The target is ribosomal protein L16 from Chlamydomonadales, possibly just one domain of it.

Target sequence: MGINNIIMPNTTQLKYGLYGIRALGGRRVAANTIEAVRRTLRRKIKKTARLWVRIAATVPVTRKPLGIRMGKGKGAIDFYATPVRPGQIIFEMDRVPRKVAMQALQAAQYKFPIKLGFVEWS

Starting minibinder: DRYIEVVDKAFEILRKFLREEFGDYKALVEGEVSDDLTTVQLTAYVRTKDGKLYQVYMEVTFDENAEPIGVRPKVKSPEAVEEELSQ

Every structure and mutational effect described here was predicted by a model, not measured.

The first variant changed the binder's Y to F at position 3, E to D at position 32 and S to D at position 34. Y3, in the first helix, lay against the target's Q106, while E32 met the target's L24 and S34 grazed its K115. The combination was predicted to be harmful, so the starting design remained the incumbent, the design to beat. F3 added the target's L105, and both aspartates kept their predecessors' partners, leaving no evident cause for the decline.

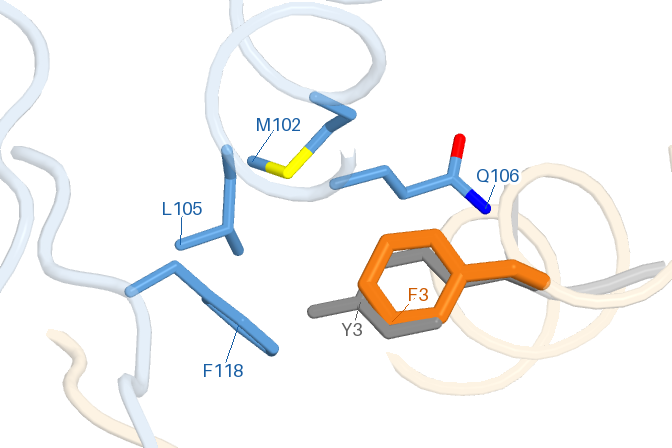
Y to F at position 3 near the target's L105 and Q106, with the old side chain gray, the new one orange and target residues blue. These views use one predicted model apiece and draw its polar contacts as dashes; a bond that most other predictions lack is treated as absent in the text.

Next came D to E at position 1, K to L at position 76 and E to Q at position 84. D1 only brushed the target's Q106, and the other two had no lasting contact with the target. The modelled interaction got much weaker. E1 formed a hydrogen bond to Q106, while L76 and Q84 stayed out of the interface, so the contacts do not account for the loss.

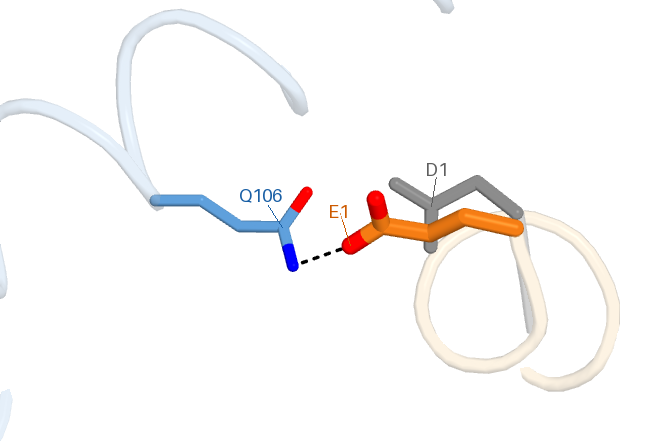
D to E at position 1, beside the target's Q106.

A single mutation, E to M at position 30, altered the binder's first strand, where the glutamate had formed a salt bridge with the target's R22. It was computed to be favorable, and this variant became the incumbent. M30 still rested against R22 and also reached the target's V119. An exposed salt bridge is often worth little because water competes for both charges, so the added nonpolar contact probably outweighed it.

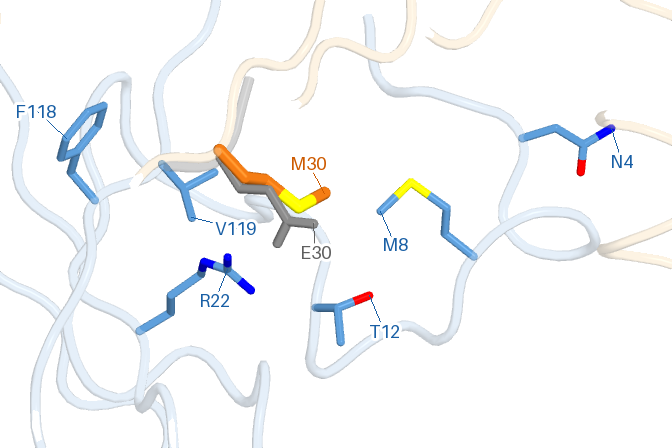
E to M at position 30, with the target's R22, F118 and V119.

With M30 in place, the following variant combined F to D at position 11 with A to E at position 27. The ring of F11 had lain against the target's R98, F118 and E120, and A27 had shared a backbone hydrogen bond with the target's S122. By the model, this variant was far less likely to bind. It could not be placed reliably on the target. Putting a small acid where an aromatic ring had been sheltered is a plausible cause, though E27 may have contributed.

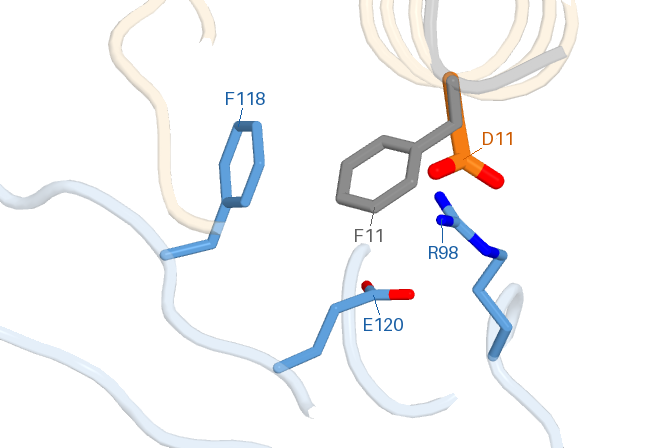
F to D at position 11, overlaid on the earlier design's pose beside the target's R98, F118 and E120.

Two mutations in the first strand followed, L to V at position 28 and G to F at position 31. L28 had nestled among the target's Q13, L14, V119 and W121, and G31 had paired with the backbone of the target's F118. The pair was predicted to be very harmful. No dependable binding arrangement emerged. Valine may have been too short for the leucine's site, and phenylalanine may have crowded the paired strands.

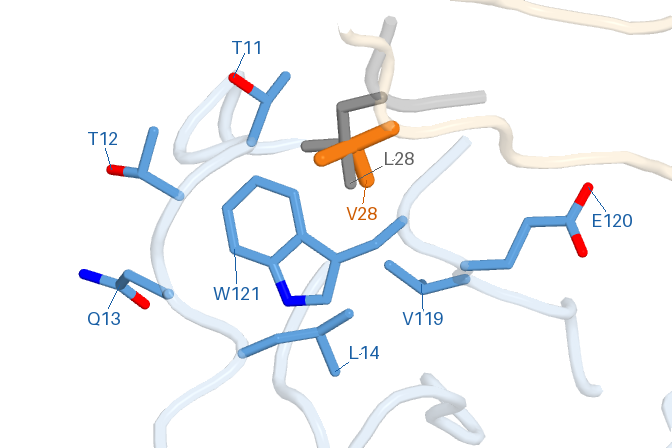
L to V at position 28, among the target's Q13, L14, V119 and W121.

In the first helix, one variant made three substitutions: I to V at position 4, V to L at position 7 and R to K at position 15. I4 had touched the target's K99, M102 and Q103, V7 its M102 and F118, and R15 only the edge of its S122. The modelled interaction got stronger, and all three mutations were carried forward.

V4 retained M102 and Q103, and L7 kept both of the valine's partners. K15 formed a salt bridge with the target's E120, despite lying near the target's positive R98. The binder's E12 gained a salt bridge with R98, and its F11 shifted from R98 to M102. Fuller nonpolar packing and better charge pairing could both have helped, but no mutation can be credited alone.

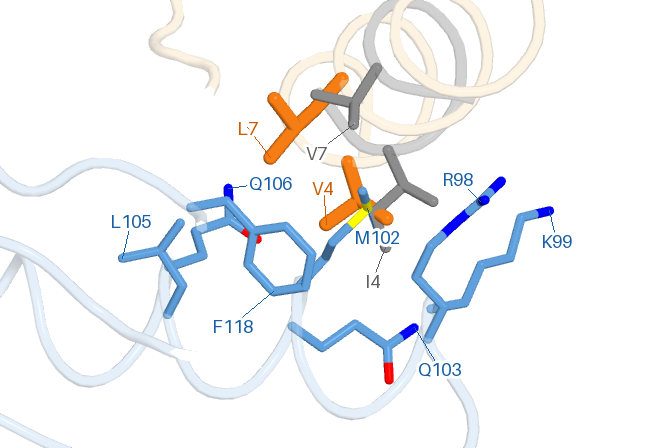
I to V at position 4 and V to L at position 7, facing the target's K99, M102, Q103 and F118.

The new incumbent then received A to P at position 27, S to V at position 34 and L to M at position 53. A27 had bonded to the backbone of the target's S122, S34 had skimmed its K115, and L53, in the third strand, had touched its I3 and I7. The result was computed to be strongly unfavorable. P27 kept a backbone bond, but the binder shifted, M53 lost steady contact, and the binder's D35 lost its salt bridge to K115. Proline's rigid ring may have distorted the strand, although the loss at position 53 could also matter.

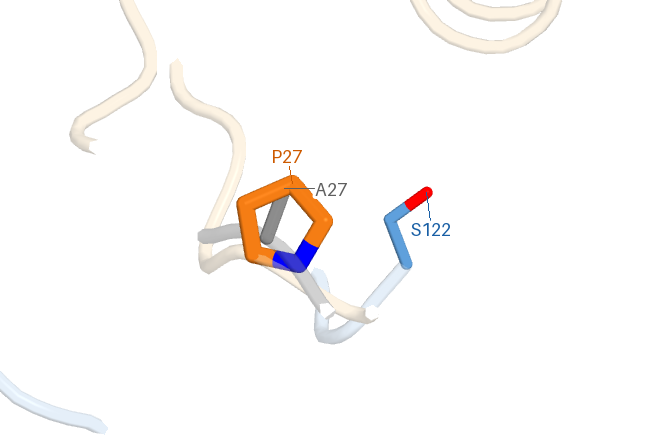
A to P at position 27, next to the target's S122.

Another variant carried K to R at position 15, V to I at position 29 and R to L at position 47. K15 had paired with the charge of the target's E120 and V29 with its backbone, while R47 had faint contact with the target's N-terminal residues. The set was predicted to be harmless but no help, and the incumbent stayed. R15 and I29 preserved the links to E120 and both reached the target's S122, additions that apparently counted for little or were offset.

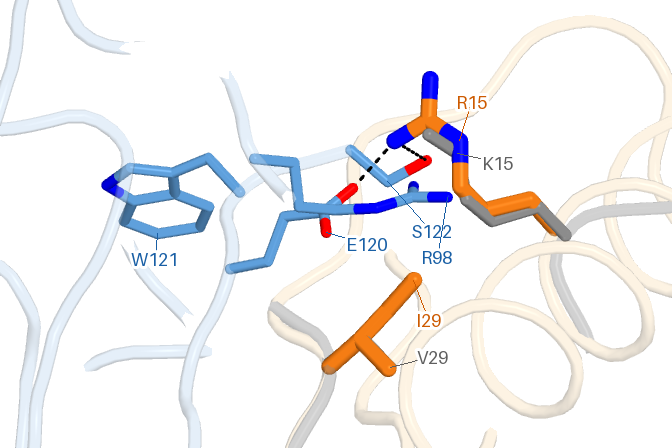
K to R at position 15 and V to I at position 29, with the target's R98, E120 and S122.

L to V at position 7, D to N at position 8 and E to K at position 82 were tried together. L7 had sat against the target's M102 and F118, and D8 had formed a salt bridge with its R98 while touching K99 and M102. E82 had no stable target partner. The modelled interaction became far weaker. V7 kept the same neighbours, but N8 offered R98 only a hydrogen bond, and the binder's K15 lost its salt bridge to the target's E120. Losing a charge while shrinking a nonpolar side chain probably loosened the helix's fit.

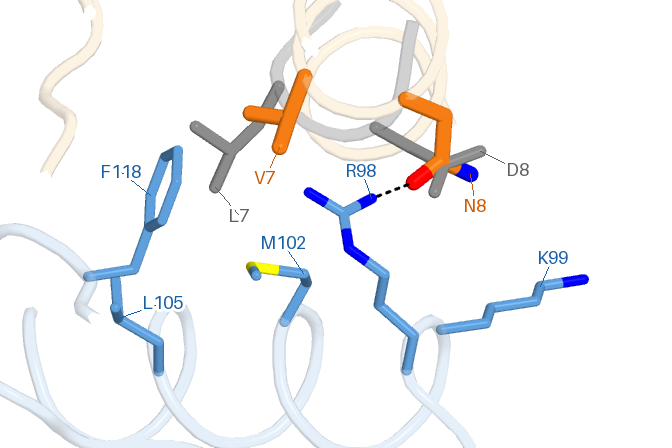
L to V at position 7 and D to N at position 8, near the target's R98, M102 and F118.

The next pair was E to D at position 12 and V to I at position 29. E12 had leaned on the target's R98 and formed a salt bridge with it, and V29 had bonded to the backbone of the target's E120. This variant was more likely to bind, by the model, and took over as the incumbent. Both the bridge and the backbone bond survived, and the binder's L28 regained a contact with the target's Q13. The shorter acid may hold R98 with less loss of freedom, or isoleucine may support the strand, though it had brought no net gain in its earlier combination.

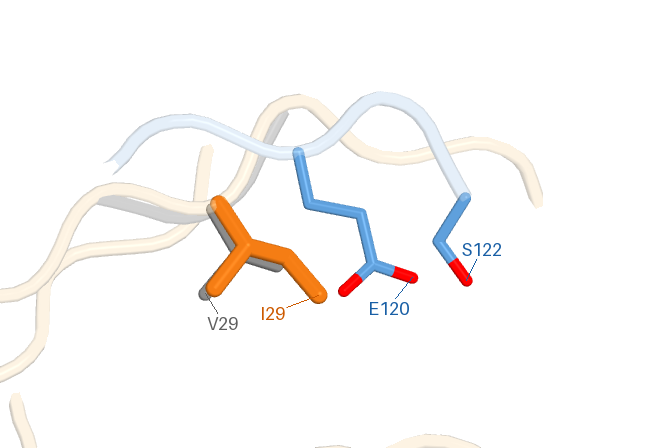
V to I at position 29, beside the target's E120 and S122.

That isoleucine, with its backbone bond to the target's E120, was then replaced alone: I to E at position 29. The mutation was computed to be neutral and was not kept. E29 held the backbone bond and added a hydrogen bond to the target's S122, but brought its negative charge close to E120. These effects may have cancelled at a position that seems to work mainly through its backbone.

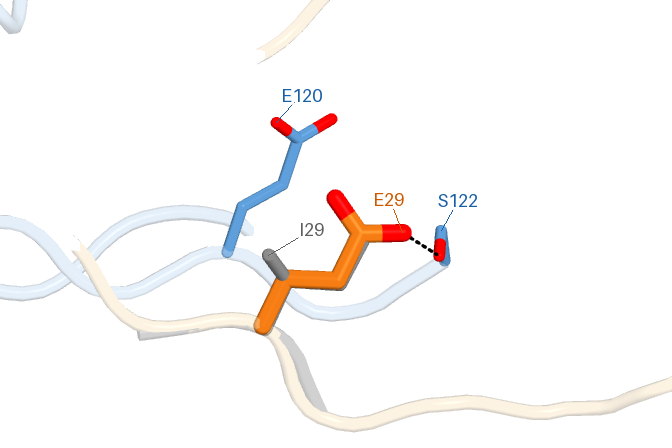
I to E at position 29, with the target's E120 and S122.

Y to R at position 25 replaced a loop residue that had been hydrogen bonded to the target's S122. The modelled interaction was essentially unchanged, and the incumbent held. R25 hardly reached S122, while the binder's K26 gained contact with it, suggesting that the tyrosine's bond was dispensable.

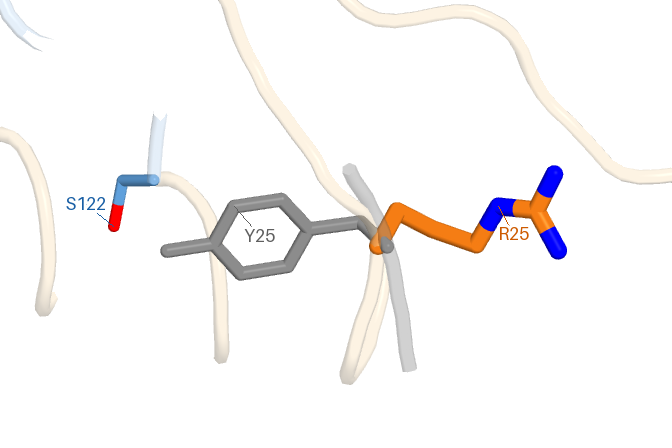
Y to R at position 25, near the target's S122.

A further variant joined F to Y at position 11 with G to F at position 31. F11 had contacted the target's M102, F118 and E120, and G31 had bonded to the backbone of F118. Together they were predicted to be highly harmful. F31 kept that bond and pressed against F118, but the binder's L7 and Y11 both lost F118, with Y11 now lying against the target's R98 and E120. The new ring at position 31 probably displaced the helix from its nonpolar patch.

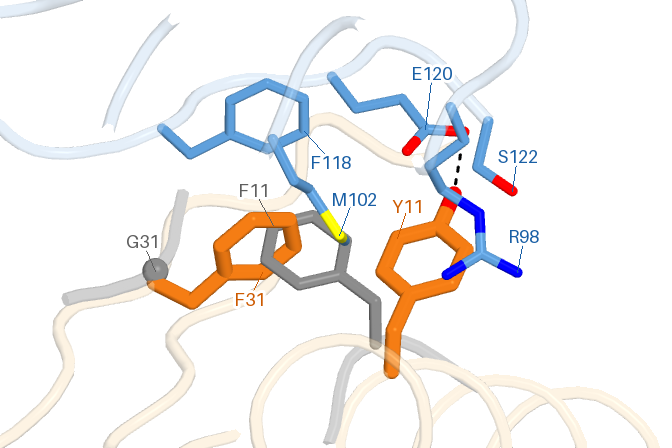
F to Y at position 11 and G to F at position 31, around the target's R98, M102, F118 and E120.

Then came V to Y at position 4, A to N at position 27 and L to V at position 28. V4 had touched the target's K99, M102 and Q103, A27 the backbone of its S122, and L28 its Q13, L14, V119 and W121. By the model, binding became much less likely. N27 maintained the backbone bond, but Y4 lost Q103 and V28 retained only W121. An underfilled site at position 28 is a reasonable suspect, possibly compounded by the bulky tyrosine in the helix.

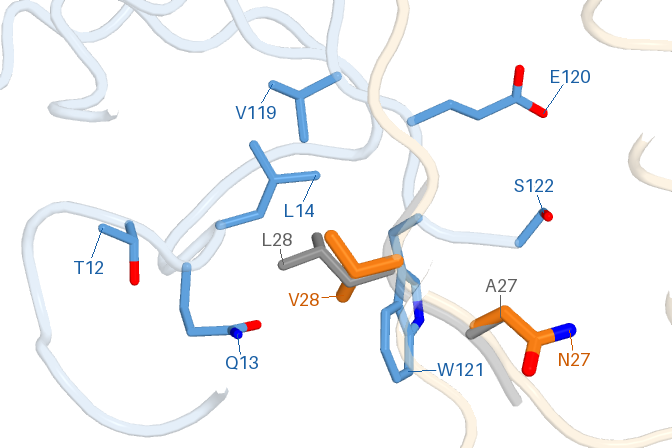
L to V at position 28 and A to N at position 27, with the target's L14, V119, W121 and S122.

D to N at position 8, L to P at position 28 and D to E at position 35 made up another variant. D8 and D35 had formed salt bridges with the target's R98 and K115 respectively, and L28 had filled the site beside the target's V119 and W121. These mutations were computed to be unfavorable. Both bridges disappeared, though N8 still hydrogen bonded to R98, and P28 touched only W121. Any of these losses could be responsible, and new contacts with the target's S122 evidently did not make up for them.

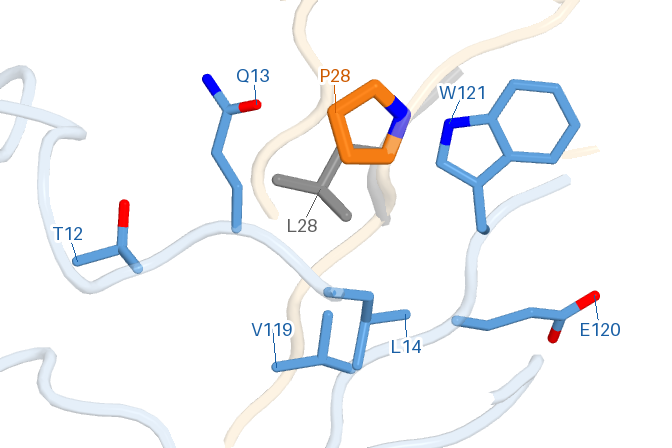
L to P at position 28, among the target's Q13, L14, V119 and W121.

Y to N at position 3 removed a ring that had rested on the target's L105 and Q106. It was predicted to be harmless, without improving on the incumbent. N3 gave up L105 but stayed against Q106 and hydrogen bonded to it, so a small polar residue seems able to serve at this end of the helix.

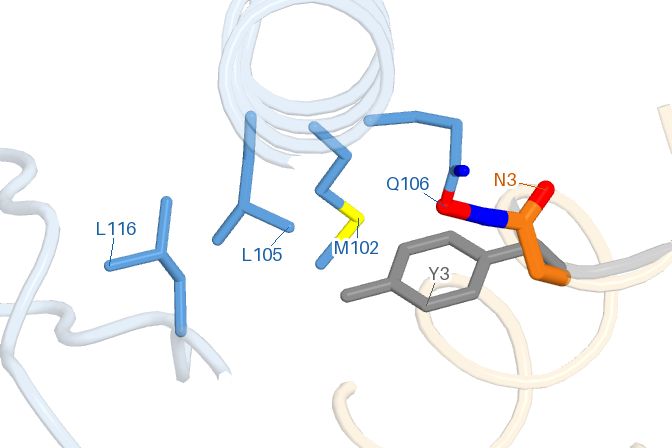
Y to N at position 3, beside the target's L105 and Q106.

F to Y at position 11 was also tested alone, again replacing the ring that met the target's M102, F118 and E120. The modelled interaction stayed about as strong, and phenylalanine was retained. Y11 preserved those contacts and added a hydrogen bond to the backbone of F118. This points to the binder's F31, alone or in combination with Y11, as the likely trouble in the earlier pair.

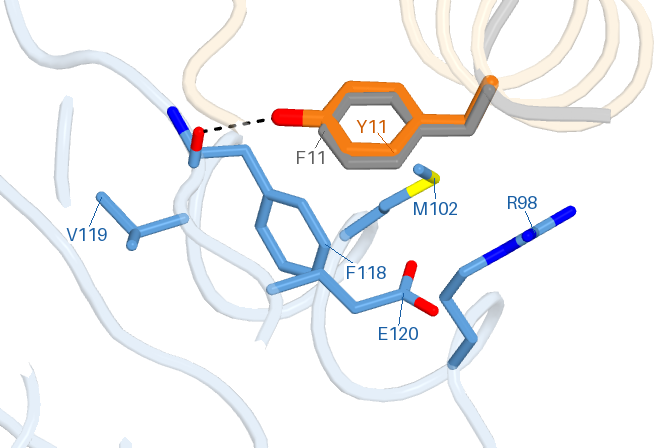
F to Y at position 11, with the target's M102, F118 and E120.

The best design overall was predicted to bind far more strongly than the start. It carried I to V at position 4, V to L at position 7, E to D at position 12, R to K at position 15, V to I at position 29 and E to M at position 30.

Final sequence: DRYVEVLDKAFDILKKFLREEFGDYKALIMGEVSDDLTTVQLTAYVRTKDGKLYQVYMEVTFDENAEPIGVRPKVKSPEAVEEELSQ

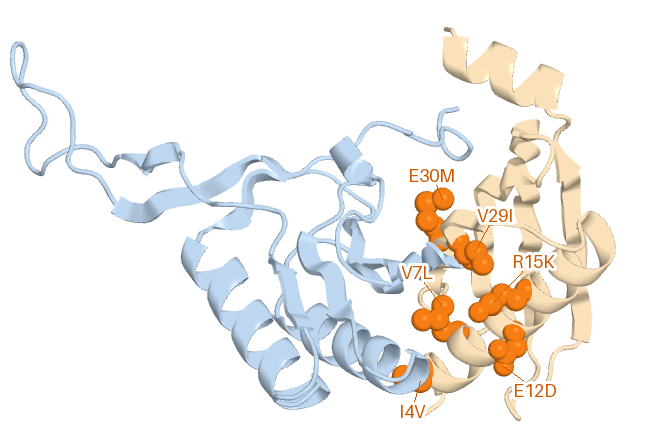
The final complex, with the target pale blue, the binder pale orange and side chains that differ from the start as orange spheres.

For this target, the predictions favor a binder strand whose positions 27, 29 and 31 pair with the backbone of the target's S122, E120 and F118. Along that strand they favor leucine at 28, a long nonpolar side chain such as methionine at 30, and glycine at 31. Beside it, the preferred helix covers the target's M102 and F118 with aliphatic residues at 4 and 7 and an aromatic ring at 11. Complementary charges surround this core: acids at binder positions 8 and 12 for the target's R98, a base at 15 for its E120, and aspartate at 35 for its K115. Binder positions 3, 25 and 29 appear tolerant of other side chains.

The predictions argue against proline in the pairing strand, a shorter residue at 28, bulk at 31, an acid at 11 and loss of the charge at 8, although each of those warnings comes from variants with more than one mutation.